Client: My target is a Megasphaera protein annotated as an Rpn family recombination-promoting nuclease or putative transposase, possibly just one domain of it. The site is a mostly helical surface with both charged and hydrophobic side chains.

Target sequence: MSDPVMKEVVNAEMAFTEDEIMRRQYAQREKALRDYRSDMAEARREGEQKGRREGEQKGRREGEQKGRREEKVSIAVNMLRLGIDVSHITAATGLSIADVELLKAKLT

Starting minibinder, 94 residues: SPEVRKLRGQIQSLRGIIRNLRRLDEADEVLALAQAIAAKFERQIEDEDDRQEHAELAERVAEAGTAAEKRAAAAILLNDIIEILQRIIARLQS

In silico complex, binder last:
């Protein structure tokens, strides 16, 4: 240990360096937390968008299937009006025998 | 005339079917439906020229390969039946 003044200069420089290291570590930790929160927010938004898109697609598919059945029911009614046999209507439309018989009964 | 009213009713039913077929997704199903419906009228066509026209068209329709060709063939087949029914009406009113 040499000059007391030199010891204080070295200690002050070391304390400044340690303080700078601590600030950089803190800043790095703060950045990591912000990046993590940003990544989690992005992942949540992407998951919410995917879930919304999948729900909209499912709803569209169910609406399209109902529309196709309604079109086949309309065709079956017109086929009955043309005098086409129930067996041919069921084979052509894919409607059940029971459903076509009910449609036929309503037309008479 | 009761016969003309029946034929006009059939034409209306066929036009309704043509509209509904445009909304179906599967071209194979559309064509199969049109062929099943046209078969109902095949034995009812008494005029030899009409019968020959229909038979030749039905064979040509069966050769459709693409989805677009099948949809067009279905419409052509059912419209041909409508035209035959209209010719029958014209003969009855002459």
């Amino acid at each position: 240990m040499s000059d007391p003044v030199m010891k204080e200069v070295v200690n002050a420089e070391m304390a400044f360096t340690e303080d700078e290291i601590m600030r950089r570590q803190y800043a790095q930790r703060e950045k990591a937390l912000r990046d993590y929160r940003s990544d989690m927010a992005e992942a949540r938004r992407e998951g919410e968008q995917k879930g919304r898109r999948e729900g909209e697609q499912k709803g569209r598919r169910e609406g399209e299937q109902k529309g196709r059945r309604e079109e086949k029911v309309s065709i079956a009614v017109n086929m009955l009006r043309l005098g086409i046999d129930v067996s041919h209507i069921t084979a052509a439309t894919g409607l059940s025998i029971a459903d076509v018989e009910l449609l036929k009964a309503k037309l008479t | 005339s009761p016969e003309v009213r029946k034929l006009r009713g059939q034409i209306q039913s066929l036009r309704g079917i043509i509209r509904n077929l445009r909304r179906l997704d599967e071209a194979d199903e559309v064509l199969a439906l049109a062929q099943a419906i046209a078969a109902k009228f095949e034995r009812q066509i008494e005029d030899e020229d009409d019968r020959q026209e229909h038979a030749e068209l039905a064979e040509r329709v069966a050769e459709a390969g693409t989805a677009a060709e099948k949809r067009a063939a279905a419409a052509i087949l059912l419209n041909d039946i409508i035209e035959i029914l209209q010719r029958i009406i014209a003969r009855l009113q002459s």

Consultant: The structures and effects on binding are all computed, so treat them as plausible estimates rather than measurements. Each binder mutant is built on and compared with the template, meaning the best design so far.

Client: In the binder's first helix, Asn20 hydrogen-bonds to target Glu71 and touches Ile75, while Arg23 forms a salt bridge with that glutamate. Can Asn20Leu with Arg23Gln be regarded as beneficial?

Consultant: No, the pair is predicted to be highly detrimental, with no reliable bound arrangement. Losing a hydrogen bond and a charge pair together may be responsible.

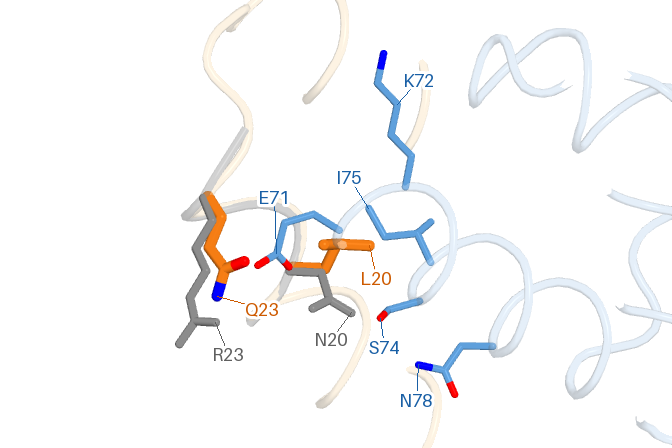
Asn20Leu and Arg23Gln on the template's pose, with old side chains gray, new ones orange, and target residues including Glu71 and Ile75 blue. In every panel, a dashed line is a polar contact in that particular model; the text counts only contacts that most of the models share.

Client: Ile37, in the binder's second helix, rests against target Met79 and Ile84. Does Ile37Met with Arg23Glu strengthen or weaken the complex?

Consultant: It greatly weakens the modelled complex, leaving the binder's placement uncertain. The new glutamate may repel target Glu71, but the methionine could also contribute.

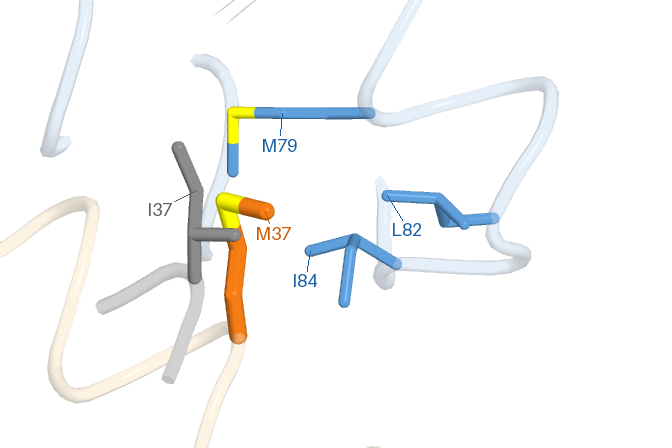
Ile37Met beside target Met79, Leu82 and Ile84.

Client: Binder Leu21 touches target Ile75. Does the Leu21Phe mutant retain less affinity than the template?

Consultant: Yes, far less is predicted, and no convincing pose emerges. Phenylalanine is also hydrophobic, so its larger, rigid ring is the likely problem.

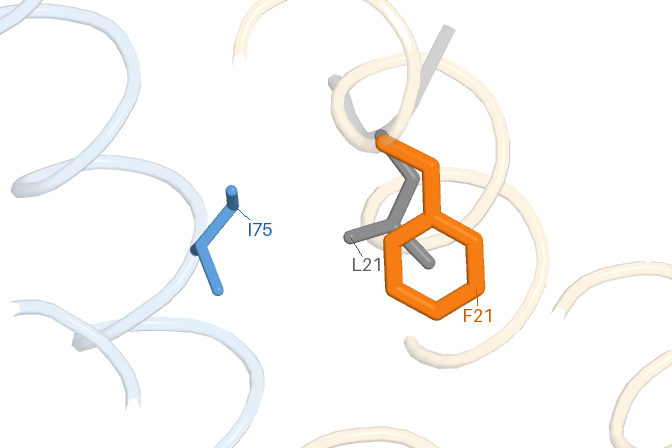
Leu21Phe beside target Ile75.

Client: Asp25, in a binder loop, forms a salt bridge with target Arg68. Is Asp25Asn, together with Asn20Tyr beside target Glu71, expected to increase affinity?

Consultant: No, a large decrease is expected, with no dependable contacts to inspect. Tyrosine may crowd the target helix, and neutralizing Asp25 removes an attraction, but their effects cannot be separated.

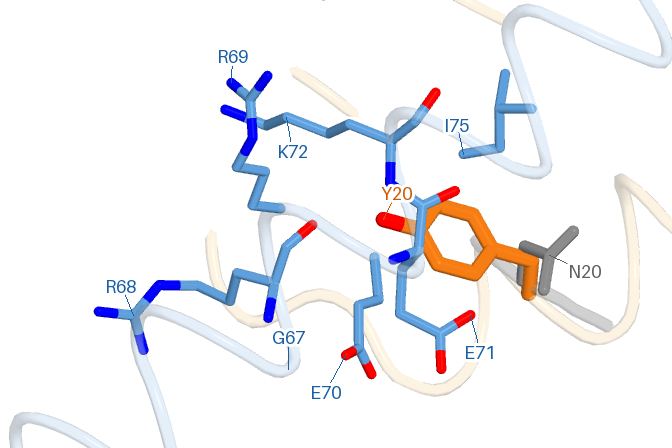
Asn20Tyr on the template's pose, near target Arg68, Glu71 and Ile75.

Client: Leu24, in the same loop, leans on target Glu71. Is Leu24Phe beneficial for engaging the target?

Consultant: No, it is computed to be very harmful. The docking becomes uncertain, perhaps because the loop has little room for an aromatic ring.

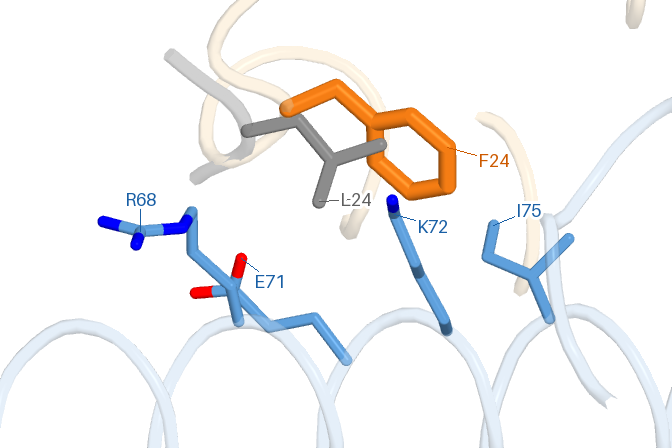
Leu24Phe near target Arg68, Glu71, Lys72 and Ile75.

Client: Does Asp25Tyr alone, replacing the partner of target Arg68, make the complex stronger or weaker?

Consultant: Much weaker in the prediction, with no clear binding mode. Both mutants lacking this aspartate fare badly, suggesting that its charge helps this template, although tyrosine also adds bulk.

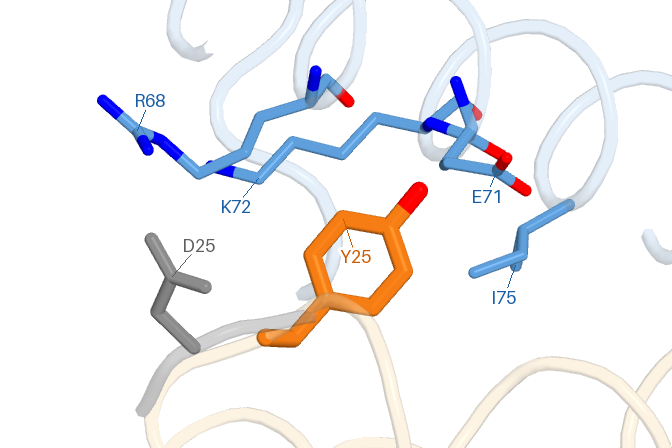
Asp25Tyr on the template's pose, near target Arg68, Glu71 and Lys72.

Client: Glu29, in the binder's second helix, forms a salt bridge with target Lys72. Does Glu29Gln leave less affinity?

Consultant: Yes, predicted affinity falls. Gln29 instead touches target Ala92 and hydrogen-bonds to its backbone, while binder Asn20 moves its hydrogen bond from target Glu71 to Ser74. The new contacts apparently fail to compensate for the old.

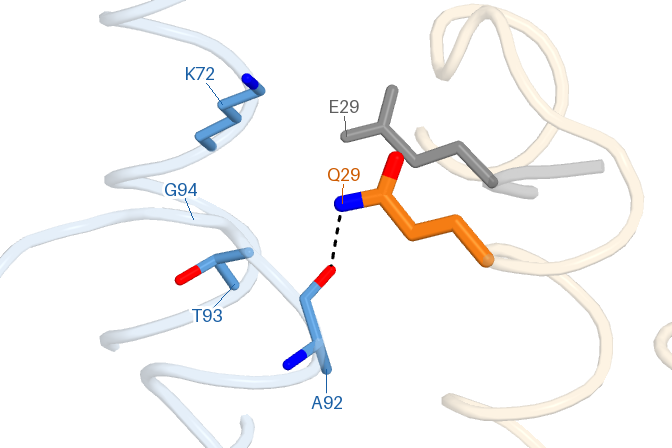
Glu29Gln near target Lys72, Ala92 and Thr93.

Client: Should Arg23Leu, which replaces the arginine paired with target Glu71, raise affinity?

Consultant: No, a decrease is expected. Leucine still touches Glu71, but binder Asn20 loses its hydrogen bond there, and binder Glu29 loses its bridge to target Lys72. A greasy side chain is probably a poor neighbor for the carboxylate.

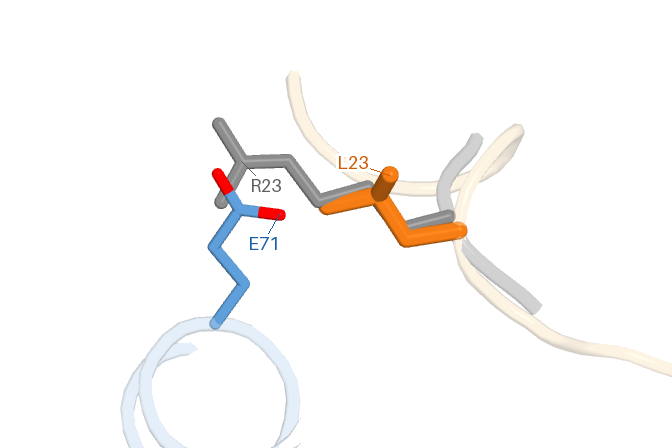
Arg23Leu beside target Glu71, with the template overlaid on the new pose.

Client: Can Arg23Gly, removing that salt-bridging side chain altogether, be considered beneficial?

Consultant: Yes, it is predicted to help, and this mutant becomes the template. Gly23 hydrogen-bonds to target Glu71 through its backbone, perhaps because glycine allows a closer approach. Binder Asn20 now rests on Glu71 and bonds to target Ser74 instead, binder Leu33 shifts from target Ile75 to Met79, and the bridge to target Lys72 is lost.

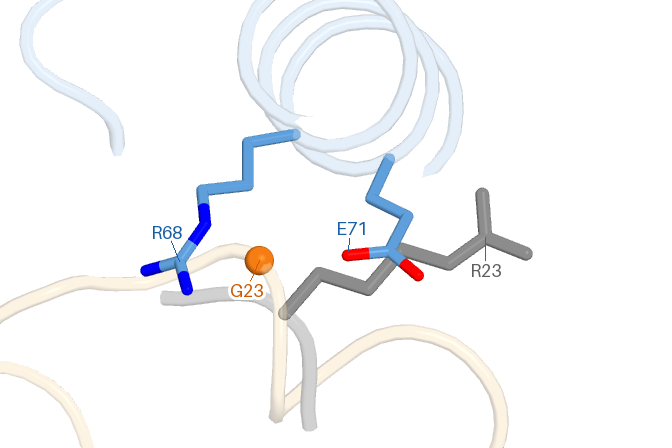
Arg23Gly near target Arg68 and Glu71, with the earlier binder overlaid on the new pose.

Client: Binder Asp28 and Arg60, in the second and third helices, make no lasting target contact. Does Asp28Ser with Arg60Gly strengthen or weaken binding?

Consultant: It weakens predicted binding. Neither new residue engages the target, so contacts offer no explanation, though glycine can destabilize a helix.

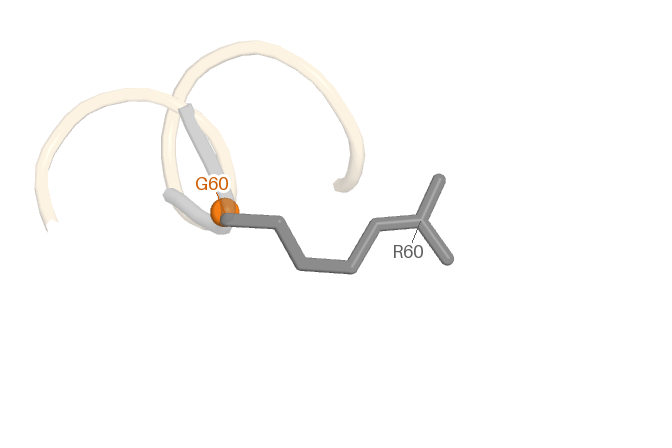
Arg60Gly, with no target residue close enough to show.

Client: Does Asp28Ser by itself, at that noncontacting position, retain less affinity than the template?

Consultant: Yes, it is computed to retain less, even with Arg60 intact. Ser28 makes no steady target contact either, and the cause is unclear.

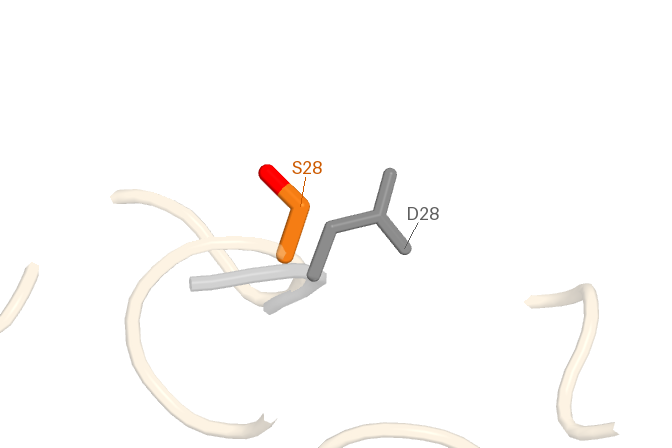
Asp28Ser, with no target residue nearby.

Client: In this template, binder Leu21 only grazes target Ile75, while Leu24 sits against it. Is Leu21Tyr with Leu24Thr expected to improve affinity?

Consultant: No, a steep drop is expected, and the binder cannot be placed reliably. As with Leu21Phe, a ring may fit poorly, though threonine also offers Ile75 less hydrophobic surface.

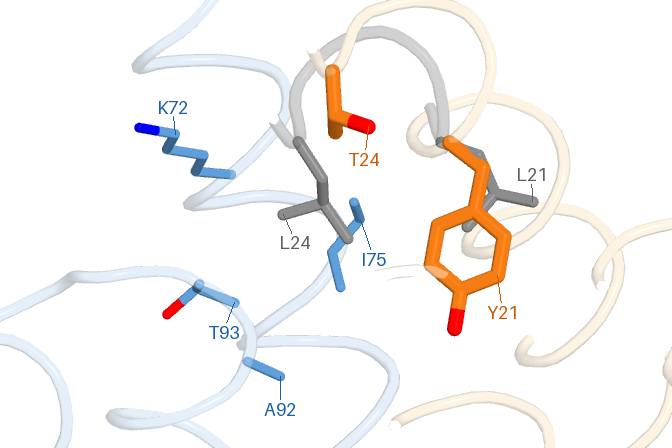
Leu21Tyr and Leu24Thr on the template's pose, near target Lys72, Ile75, Ala92 and Thr93.

Client: Lys40, in the binder's second helix, lies against target Gly83. Can Lys40Asn be regarded as beneficial?

Consultant: Yes, modelled binding improves, and the mutation joins Arg23Gly in the template. Asn40 contacts target Ile84, so a shorter, neutral side chain may suit that loop. Binder Leu21 gains contact with target Ile75, and binder Leu24 with target Glu71. That glutamate also regains its hydrogen bond from binder Asn20 and loses the one from Gly23.

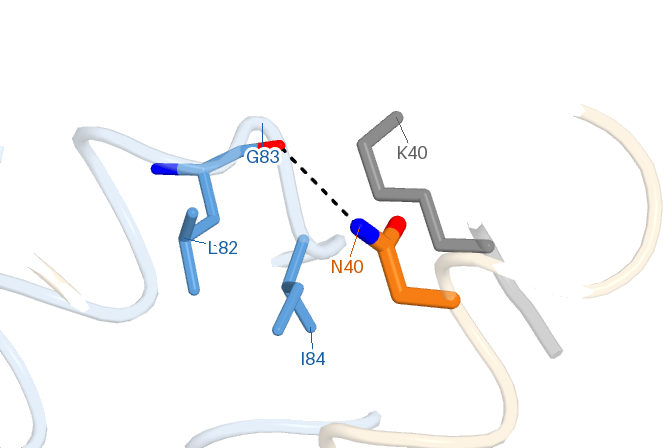
Lys40Asn beside target Leu82, Gly83 and Ile84.

Client: Gln10, in the binder's first helix, touches target Leu82. Does Gln10Lys tighten or loosen the complex?

Consultant: It is predicted to loosen it. Lysine keeps the contact, so the cost may lie in putting a charge beside a hydrophobic residue.

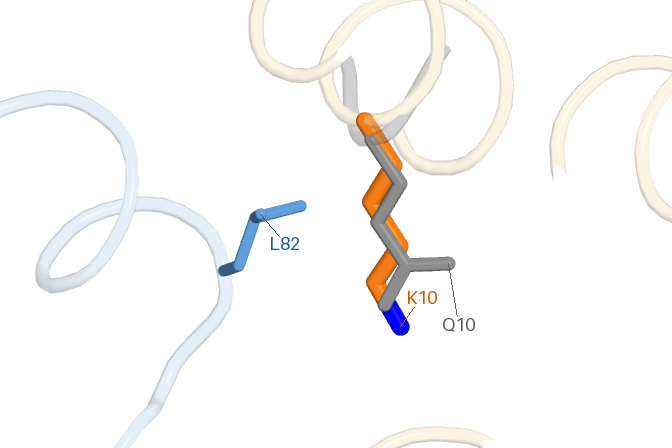
Gln10Lys beside target Leu82.

Client: His54, in the binder's third helix, has no persistent target contact. Does the His54Ile mutant hold less affinity?

Consultant: No, predicted affinity is about the same, so the template stays. Ile54 remains off the interface. Binder Asn20 and Gly23 return to bonding target Ser74 and Glu71, respectively, and the two newly gained leucine contacts disappear, apparently an even trade.

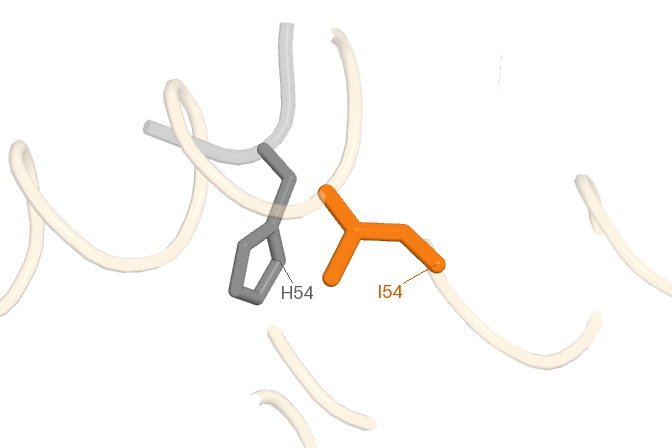
His54Ile, with no target residue in range.

Client: Is combining Asp28Ser and His54Ile, both outside the contact surface, expected to increase affinity?

Consultant: Yes, an increase is expected, and both enter the template. Neither steadily touches the target, and the contact shifts match those of His54Ile alone, so they do not explain the gain. Since Asp28Ser is harmful on an earlier template and His54Ile alone is neutral, the effect seems to depend on the rest of the sequence.

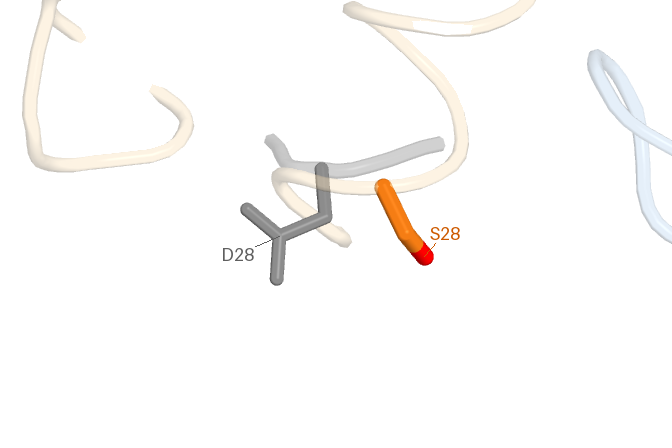
Asp28Ser, with the earlier binder overlaid on the new pose and no target residue nearby.

Client: In this template, binder Glu29 again bridges to target Lys72, and it touches Ala92. Is Glu29Asn beneficial?

Consultant: No, it is predicted to make little difference and is not kept. Asn29 still touches target Ala92 and hydrogen-bonds to the backbone of Ala91. That bond may offset losing both the salt bridge and binder Leu24's contact with target Lys72.

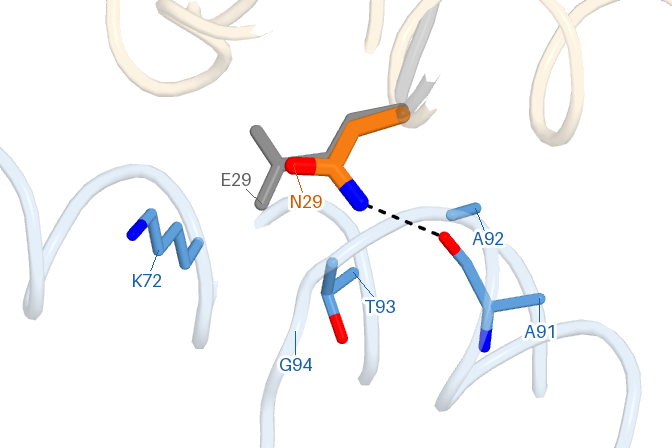
Glu29Asn near target Lys72, Ala91 and Ala92.

Client: Binder Gly23 bonds to target Glu71 through its backbone, and binder Asn40 touches target Ile84. Does Gly23Trp with Asn40Trp strengthen or weaken the complex?

Consultant: It severely weakens the predicted complex. Trp23 lies against target Glu71 and Trp40 covers target Leu82, Gly83 and Ile84, but the binder shifts and its Glu29 loses target Lys72 and Ala92. Either ring, or both, may push the helices out of position.

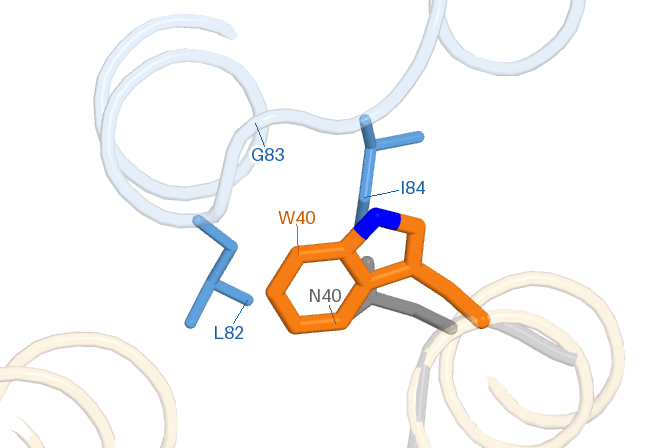
Asn40Trp near target Leu82, Gly83 and Ile84, with the template overlaid on the new pose.

Client: Which design ranks highest overall?

Consultant: The one carrying Arg23Gly, Asp28Ser, Lys40Asn and His54Ile. It ranks far above the start, with a confidently predicted interface.

Its sequence: SPEVRKLRGQIQSLRGIIRNLRGLDEASEVLALAQAIAANFERQIEDEDDRQEIAELAERVAEAGTAAEKRAAAAILLNDIIEILQRIIARLQS

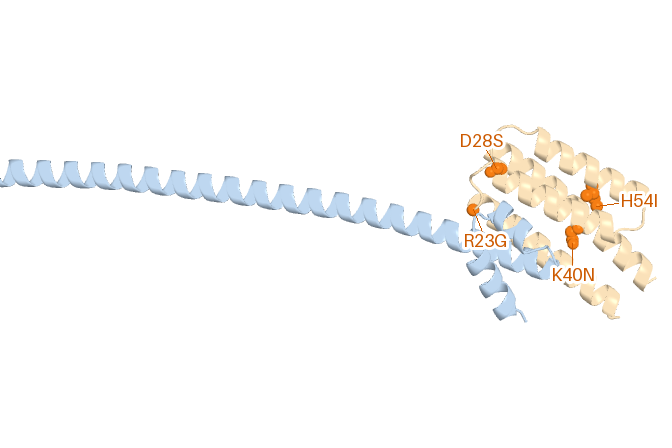
The whole final complex, with the target pale blue, the binder pale orange and side chains that differ from the start as orange spheres.

Client: What does this target want from a binder?

Consultant: The predictions favor two helices covering its hydrophobic residues. Binder Gln10, Ser13, Leu14 and Phe41 surround target Leu82, with neutral glutamine preferred to lysine at position 10. Binder Ile17 and Leu24 cover target Ile75, binder Leu33 meets target Met79, and a compact asparagine at binder position 40 suits target Ile84.

At the charged end, they favor binder Asn20 bonding to target Ser74, and a glycine at binder position 23 offering its backbone to target Glu71, which also pairs with binder Arg22. Binder position 29 accepts glutamate or asparagine, although glutamine fares worse in the starting design. Away from the interface, binder Ser28 and Ile54 are favored together.

The main thing to avoid is aromatic bulk at binder positions 20, 21 and 23 to 25. Every mutant with a ring there, alone or alongside another mutation, is predicted to bind far worse.